The target was the tail protein: MKKTNTNTNSLINALLSRNKPTKVEIDGIDQPIYLRKITIGEQSALYKKVQTEEDTILNNSAYSILYSVCDENGEPMFTEADLPQIAQIDAGTVGELMDAIKKVNRFDEDEAELEKNS

The starting antibody Fv, with its heavy (H:) and light (L:) chains each numbered sequentially, was: VH: QITLKESGPTLVKPTQTLTLTCSFSGFSLSTEDIAVGWIRQPPGKALEWLALIDWDDYTSHTTSLKTRLTISKDTSKNQVVLTMTNMDPVDTATYYCARILLNFLFLIIEDMIWGQGTTVTVSS VL: ELVLTQPPSVSAAPGQKVTISCSGSSSIVGILSFSWYQQLPGTAPKLLIYDNSRRRSGIPDRFSGSKSGTSATLGITGLQTGDEADYYCGTVAGVRGILVFGGGTELTVL

The predicted pose of the binder on its target:
């Protein structure tokens, strides 16, 4: 998306930069894994994919991994061409990864728990 | 304060259609990520999920009863209606409605508040 | 076709600890989020635990939840006679809040 107004371009870049990668460790995996927040466009796309009961759990987890896993600069590590391989990951490992993805995206619940201390 | 109350007939004859109304207060079904669901419990038996309708008019039904269940809402009246056709004595149960806060991104029930339930007996 | 299996009953004395297990019929439960519900005699169920281990607001910390592999566990410490109830596990197994419930566990405090 490009506009002729330089201030608009600067503002959108500043907003986009808020989504910094989070480094996470998964037990038994020596490589660092980076996760970014799933964007509103990606949430909308994921919502559409969770339309059938037969594919709901797989589509939710596989696409969440696709959207969230990135390099240290925030660039996607996977594309849709990788989905067949992502679908071969065992459910336990996917579960650990989904737990980390949920933590990266769950700022509202953490905030509510902290505020109970007043 | 969120409250839900189930209403409808307490006695239904086999083959008849059951219609139950969930009347609620303290929330709106037009609010994003909110749903109302129905659960039943036969006497002395486990909970059984039935159906749901959410803020975006999406509906879902348990597979085994899909052809018998219809769920609809009237957001202006704060009501959700469940219709179940071809009632049988095995459908005798307490029927609950519940307000569900849903995280669709991760498929988590983040909160669930139940009505008091209404007992429906199916007998000739 | 996911089935959640719980022991039919458990018992313990006041002040003791009890755990209630919930295991799934499929390895897919490894990626599912579990919830726990308490149903006191003659009342509607209420949510205790969601997302495996998070307590609903107002639930005492002697109630805890955990998940390991394909199994979820509800722990209750400092048992009180008022804890005597049926306990259900549940998980989302379909689109937008289709729940699967376990068969329930009757807790007796003796």
């Amino acid at each position: 998306m490009k506009k002729t107004n330089t201030n608009t371009n600067s503002l959108i870049n500043a907003l986009l930069s808020r989504n910094k990668p989070t480094k996470v460790e998964i037990d038994g995996i020596d490589q660092p894994i980076y996760l970014r927040k799933i964007t509103i466009g990606e949430q909308s796309a994921l919502y559409k994919k969770v339309q059938t009961e037969e594919d709901t759990i797989l589509n939710n987890s596989a696409y969440s991994i696709l959207y969230s896993v990135c390099d240290e600069n925030g660039e996607p590590m996977f594309t849709e061409a990788d989905l067949p391989q992502i679908a071969q990951i065992d459910a336990g490992t996917v579960g650990e990864l989904m737990d980390a993805i949920k933590k990266v995206n769950r700022f509202d619940e953490d905030e509510a728990e902290l505020e109970k201390n007043s | 304060q969120i409250t839900l109350k189930e209403s409808g007939p307490t006695l239904v004859k086999p083959t008849q259609t059951l219609t139950l109304t969930c009347s609620f207060s303290g929330f709106s079904l037009s609010t994003e990520d909110i749903a109302v669901g129905w659960i039943r419990q036969p006497p002395g038996k486990a909970l059984e999920w039935l159906a749901l309708i959410d803020w975006d008019d999406y509906t879902s039904h348990t597979t085994s009863l899909k052809t018998r269940l219809t769920i609809s809402k009237d957001t202006s009246k704060n009501q959700v209606v469940l219709t179940m056709t071809n009632m049988d004595p095995v459908d005798t149960a307490t029927y609950y409605c519940a307000r569900i806060l849903l995280n669709f991104l991760f498929l988590i029930i983040e909160d669930m508040i139940w009505g008091q339930g209404t007992t429906v007996t199916v007998s000739s | 076709e996911l089935v959640l299996t719980q022991p039919p009953s458990v018992s313990a004395a006041p002040g003791q600890k009890v755990t209630i297990s919930c295991s799934g019929s499929s390895s897919i439960v490894g990626i599912l989020s579990f919830s726990w519900y308490q149903q006191l005699p003659g009342t509607a169920p209420k949510l205790l635990i969601y997302d495996n281990s998070r307590r609903r607001s107002g639930i005492p910390d002697r109630f805890s939840g955990s998940k390991s592999g394909t199994s979820a566990t509800l722990g209750i410490t400092g048992l009180q006679t008022g804890d005597e109830a049926d306990y259900y596990c549940g998980t989302v197994a379909g689109v937008r809040g289709i729940l699967v419930f376990g068969g329930g566990t009757e807790l007796t405090v003796l």

Nothing was measured; all structures and effects on binding were a model's predictions.

## Step 1: H:Y58F and L:G30E

H:Tyr58 in CDR-H2 grazed target Gln51, and L:Gly30 in CDR-L1 brushed target Ala91 and Gly95. The predicted verdict on replacing both was favorable, and this design became the baseline.

H:Phe58 packed against Gln51, while L:Glu30 lay against target Ala91 and Gly92 and hydrogen-bonded to the latter's backbone. Firming up these marginal contacts probably helped, though neither replacement was tested alone.

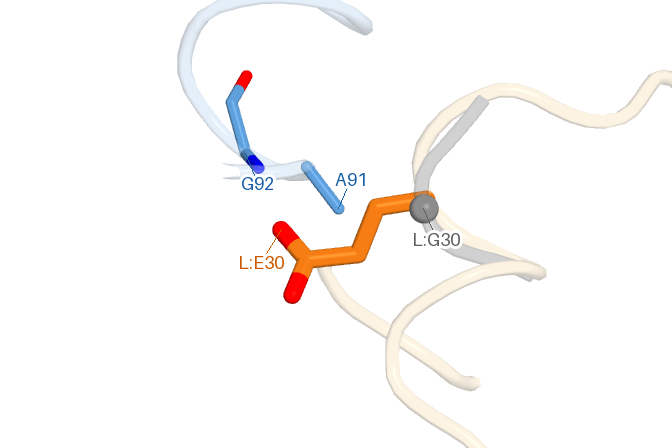
L:G30E beside target Ala91 and Gly92, with the old residue gray, the new orange and the target blue. Throughout, dashed lines are the polar contacts of just the one model drawn; some don't hold up in repeat predictions, and the text doesn't count them.

## Step 2: H:L105I and L:G94V

H:Leu105 in CDR-H3 rested on target Ile38 and Gln43, and L:Gly94 in CDR-L3 skimmed target Thr56 and Ile57. The modelled interface was likely worse than the baseline's.

L:Val94 gained packing against Ile57, but H:Ile105 lost Ile38. Branching nearer the backbone may have cost it leucine's reach.

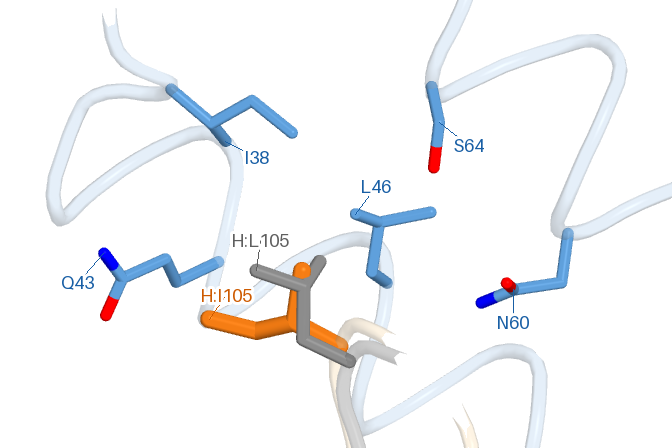
H:L105I among target Ile38, Gln43 and Asn60.

## Step 3: H:D56V and L:R54V

H:Asp56 in CDR-H2 hydrogen-bonded to target Tyr47, and L:Arg54 in CDR-L2 formed salt bridges with target Asp108 and Asp110. With valine at both positions, predicted binding suffered.

H:Val56 made only glancing contact, and L:Val54 nothing lasting. Valine can supply neither hydrogen bond nor charge, which probably explained the loss.

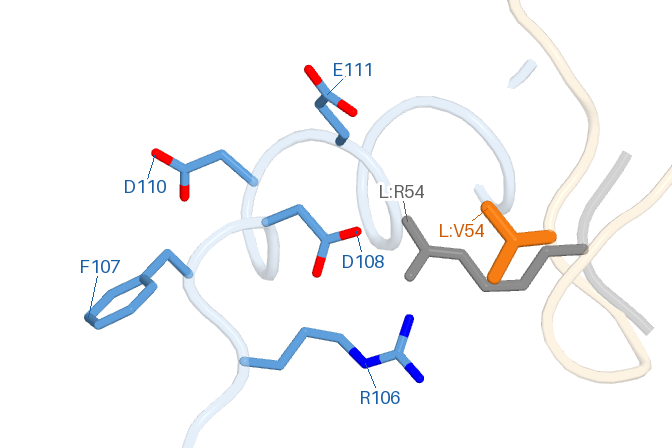
L:R54V near target Asp108 and Asp110.

## Step 4: L:E30L and L:D51F

L:Glu30 bonded to the backbone of target Gly92, while L:Asp51 in CDR-L2 paired with target Lys102. When both acids became hydrophobic, binding dropped sharply, per the model.

The variant could not be placed reliably, so its contacts were unknown. Losing both polar interactions was a plausible cause.

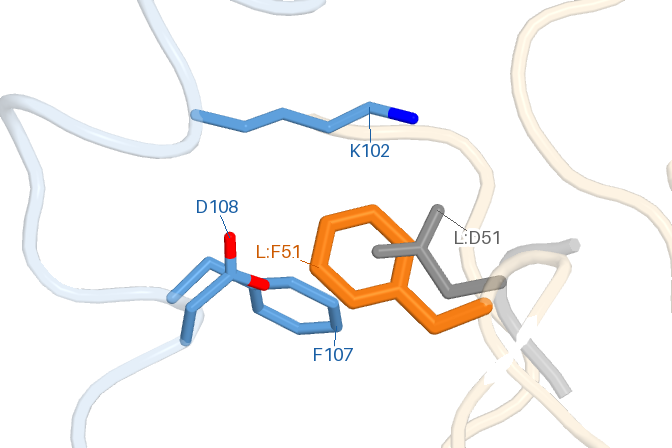
L:D51F laid onto the baseline pose, near target Lys102, Phe107 and Asp108.

## Step 5: H:E32K and L:A93G

H:Glu32 in CDR-H1 had no persistent target contact, and L:Ala93 in CDR-L3 just reached target Ile57. The model suggested that the replacements enhanced recognition, and both joined the baseline.

Neither new residue engaged the target, so direct contacts did not explain the gain. Nearby, however, L:Gly94 made a backbone hydrogen bond with Ile57, and L:Arg96 met target Thr56. Glycine may have let the loop settle closer.

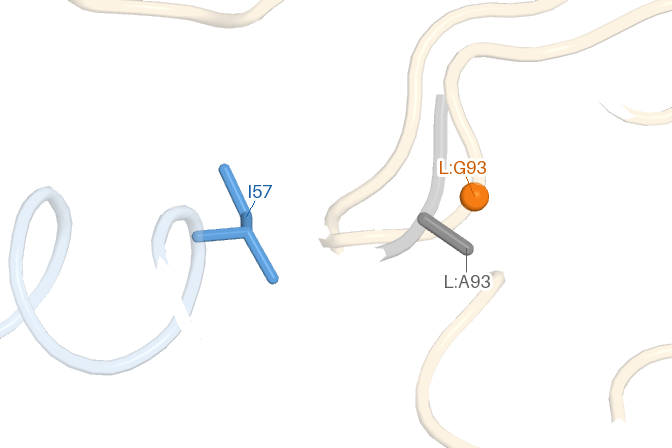
L:A93G beside target Ile57.

## Step 6: H:L105Y and L:V95T

H:Leu105 sat against target Ile38 and Gln43, and L:Val95 in CDR-L3 against target Glu54. In this variant, the predicted interaction was weakened.

H:Tyr105 kept its partners and added target Leu46, but L:Thr95 disengaged. The pose shifted, and H:Phe104 lost target Leu46 and Val50, suggesting that the larger ring displaced its neighbor.

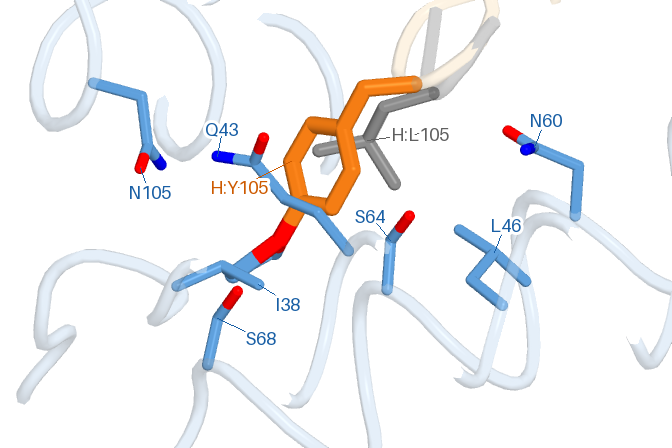
H:L105Y among target Ile38, Gln43 and Leu46.

## Step 7: H:F106I and L:D51A

H:Phe106 in CDR-H3 covered Met98, Ile101, Lys102 and Asn105 on a target helix, while L:Asp51 bridged to target Lys102 and Arg106. The computed verdict was strongly unfavorable.

No trustworthy pose emerged. Removing a broad aromatic contact together with the adjacent salt bridges probably left too little grip on that helix.

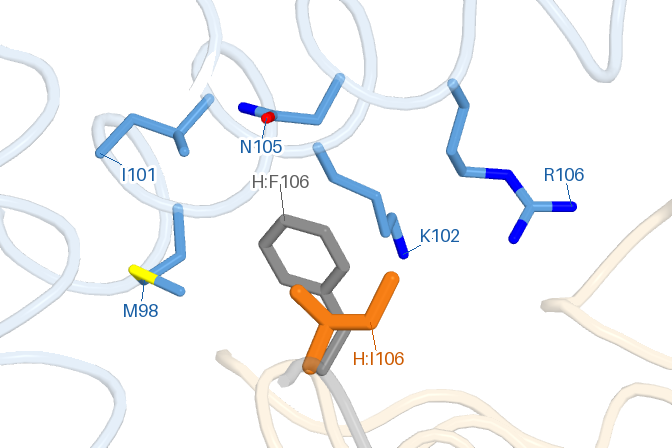
H:F106I laid onto the baseline pose, by target Met98, Ile101, Lys102 and Asn105.

## Step 8: H:F58K and L:E30G

H:Phe58 leaned on target Gln51, and L:Glu30 on target Gly92. The resulting interface was predicted to be poorer than the baseline's.

Both new residues made only faint contact. This undid the packing gained in step 1, supporting the idea that at least one of these positions mattered.

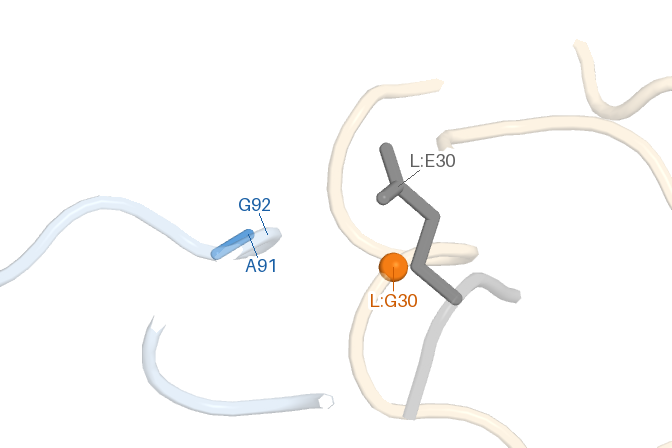
L:E30G beside target Ala91 and Gly92.

## Step 9: H:F106M and H:L107V

H:Phe106 spanned the target helix from Met98 to Asn105, and its CDR-H3 neighbor H:Leu107 touched target Thr56 and Ile57. Here, predicted binding suffered badly.

H:Met106 retained only target Lys102, H:Val107 traded Thr56 for target Asn60, and H:Leu105 lost target Ile38. Hydrophobicity alone was apparently insufficient, and side-chain shape probably mattered too.

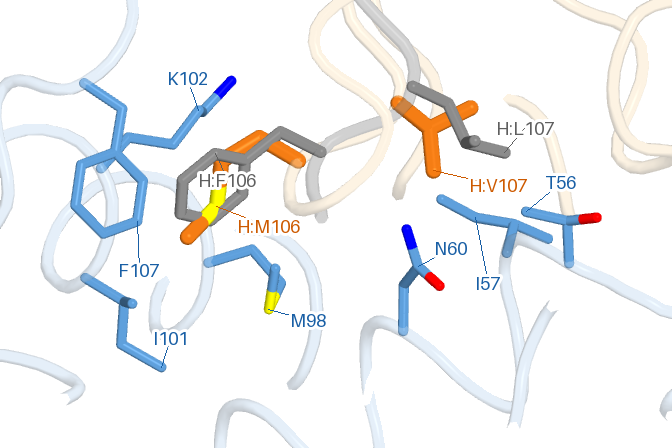
H:F106M and H:L107V with target Thr56, Ile57, Asn60, Met98 and Lys102.

## Step 10: H:F104Y and L:L32A

H:Phe104 in CDR-H3 contacted target Leu46, Tyr47, Val50, Thr56 and Asn60, and L:Leu32 in CDR-L1 met target Ile57. Binding rose, per the model, and this became the baseline.

Both new residues actually touched less: H:Tyr104 kept Tyr47, Val50 and its backbone bond to Asn60, while L:Ala32 only grazed Ile57. But the pose shifted, bringing H:Phe58 onto Val50, H:Leu107 onto Asn60 and H:Ile108 onto target Phe107. The gain may have come from this reseating.

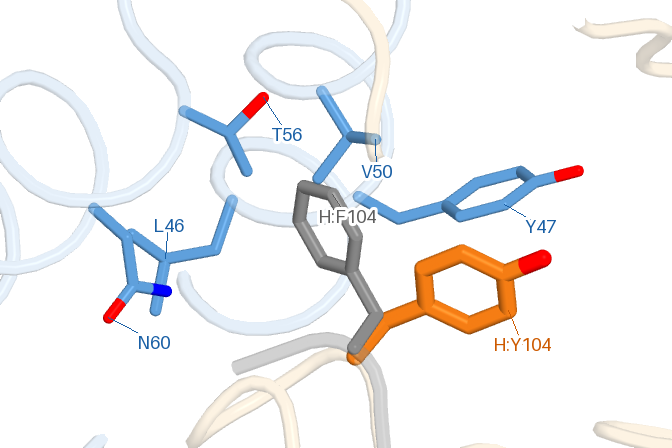
H:F104Y among target Leu46, Tyr47, Val50 and Asn60.

## Step 11: H:L107Y and L:I28N

H:Leu107 nestled against target Thr56, Ile57 and Asn60, and L:Ile28 in CDR-L1 against target Ile57 and Leu58. The model suggested that the pair greatly hindered recognition.

H:Tyr107 added a hydrogen bond to target Asp55, but L:Asn28 lost Ile57, the pose moved, and H:Phe58 left target Val50 and Gln51. Added bulk, or a polar group on a hydrophobic patch, may have unseated the antibody.

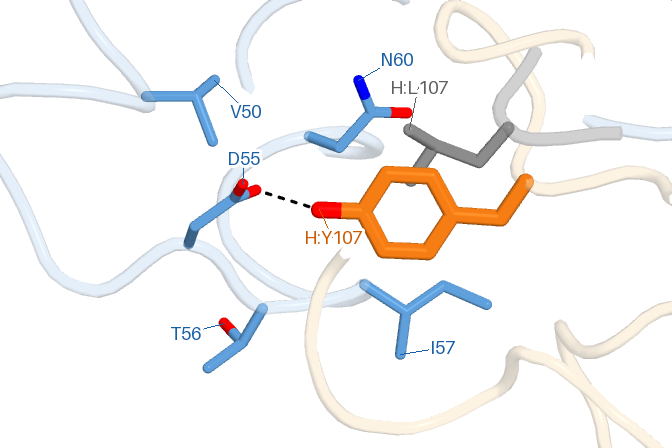
H:L107Y beside target Asp55, Thr56, Ile57 and Asn60.

## Step 12: H:F58K and H:L107I

H:Phe58 covered target Val50 and Gln51, and H:Leu107 target Thr56, Ile57 and Asn60. The modelled interface likely fell short of the baseline's.

H:Ile107 kept those partners and added Val50, but H:Tyr104 lost Val50 and H:Lys58 scarcely met Gln51. As in step 8, lysine seemed a poor substitute for the ring.

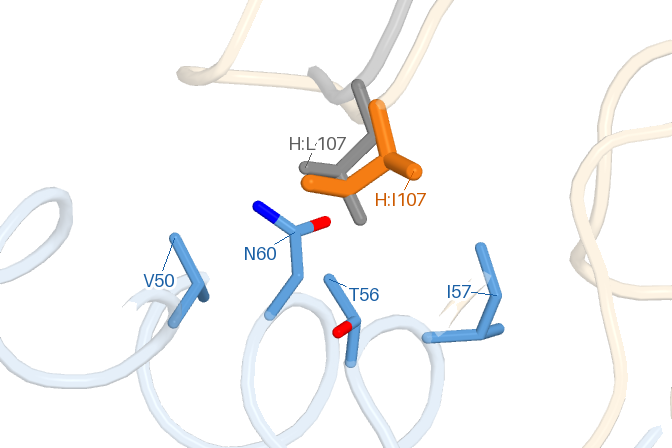
H:L107I among target Val50, Thr56, Ile57 and Asn60.

## Step 13: H:L105Q and L:G93W

H:Leu105 still contacted target Ile38 and Gln43, while L:Gly93 lightly touched target Asp55, Thr56 and Ile57. With these replacements, expected binding suffered.

H:Gln105 hydrogen-bonded to Gln43 but gave up Ile38, and L:Trp93 merely brushed Ile57. The new polar bond apparently did not repay the lost hydrophobic packing, which included that of L:Ile28 on Ile57.

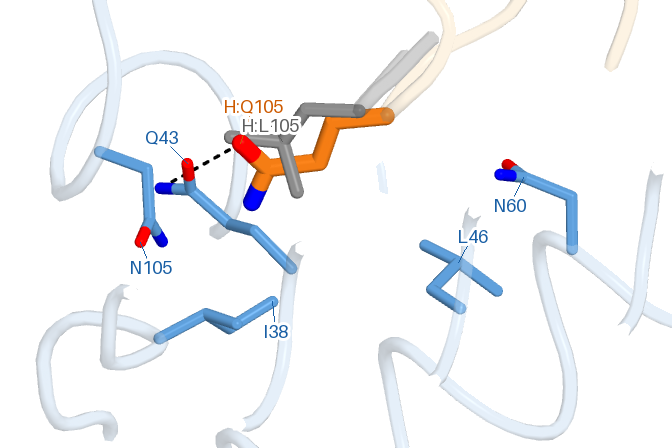
H:L105Q among target Ile38, Gln43 and Asn60.

## Step 14: H:Y104F and L:D51G

H:Tyr104 lay against target Tyr47 and Val50. L:Asp51 paired with target Lys102 and touched target Phe107, though close to the like charge of target Asp108. Binding dropped, per the model.

H:Phe104 kept the tyrosine's contacts, whereas L:Gly51 held none. The lost aspartate was thus the likelier cause, although the hydroxyl's contribution was not isolated.

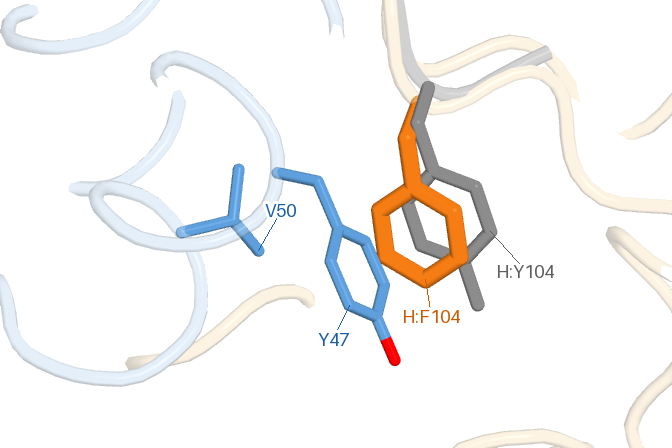
H:Y104F against target Tyr47 and Val50.

## Step 15: H:D56R and L:V95H

H:Asp56 rested on target Tyr47, and L:Val95 on Glu53 in a target loop. The model suggested that the replacements hindered recognition.

H:Arg56 stayed on Tyr47, and L:His95 switched to target Glu54, bonding to its backbone. Elsewhere, H:Asn103 lost target Phe107. These changes did not clearly explain the result.

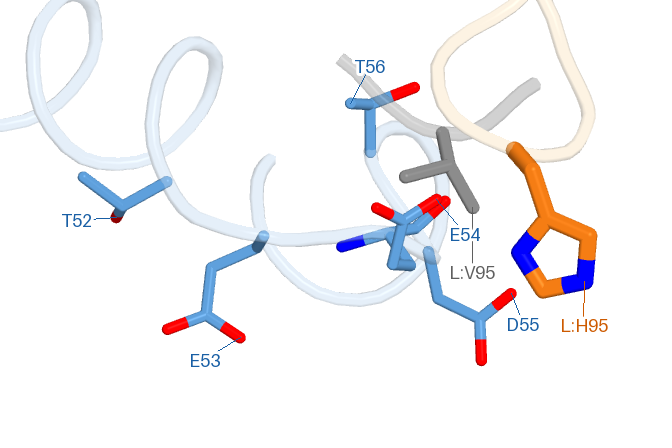
L:V95H beside target Glu53 and Glu54.

## What this target wants

The best design came from step 10 and was predicted to bind far better than the start. It carried H:E32K, H:Y58F, H:F104Y, L:G30E, L:L32A and L:A93G.

Its sequence was: VH: QITLKESGPTLVKPTQTLTLTCSFSGFSLSTKDIAVGWIRQPPGKALEWLALIDWDDFTSHTTSLKTRLTISKDTSKNQVVLTMTNMDPVDTATYYCARILLNYLFLIIEDMIWGQGTTVTVSS VL: ELVLTQPPSVSAAPGQKVTISCSGSSSIVEIASFSWYQQLPGTAPKLLIYDNSRRRSGIPDRFSGSKSGTSATLGITGLQTGDEADYYCGTVGGVRGILVFGGGTELTVL

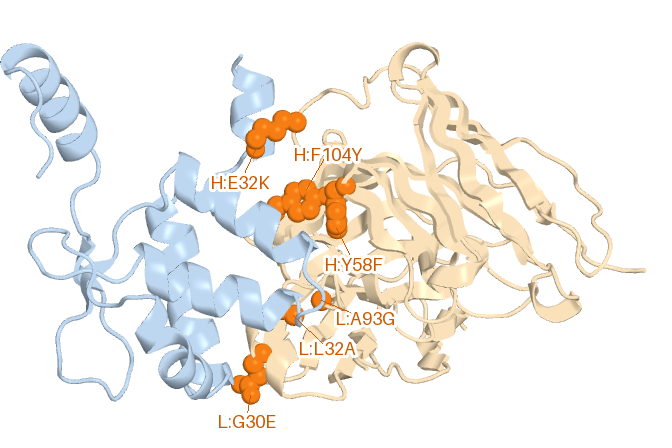
The final complex, with the target pale blue, the binder pale orange and the changed side chains as orange spheres.

The predictions favored a closely fitted hydrophobic CDR-H3. H:Tyr104 lay on target Tyr47 and Val50, H:Leu105 on target Ile38 and Gln43, H:Phe106 on the target helix around Met98 and Ile101, and H:Leu107 on target Thr56 and Ile57. Backbone hydrogen bonds tied this loop to target Asn60.

Around that core, they favored a ring at H:58, a hydrophobic residue at L:28 facing target Ile57, glutamate at L:30, aspartate at L:51 for target Lys102, and arginine at L:54 near the target's acidic loop. Small residues at L:32 and L:93 accompanied gains.

They disfavored reshaping the CDR-H3 leucines or H:Phe106, putting lysine at H:58, and stripping the charged contacts. Every step changed two residues, so each single-position preference remained an inference.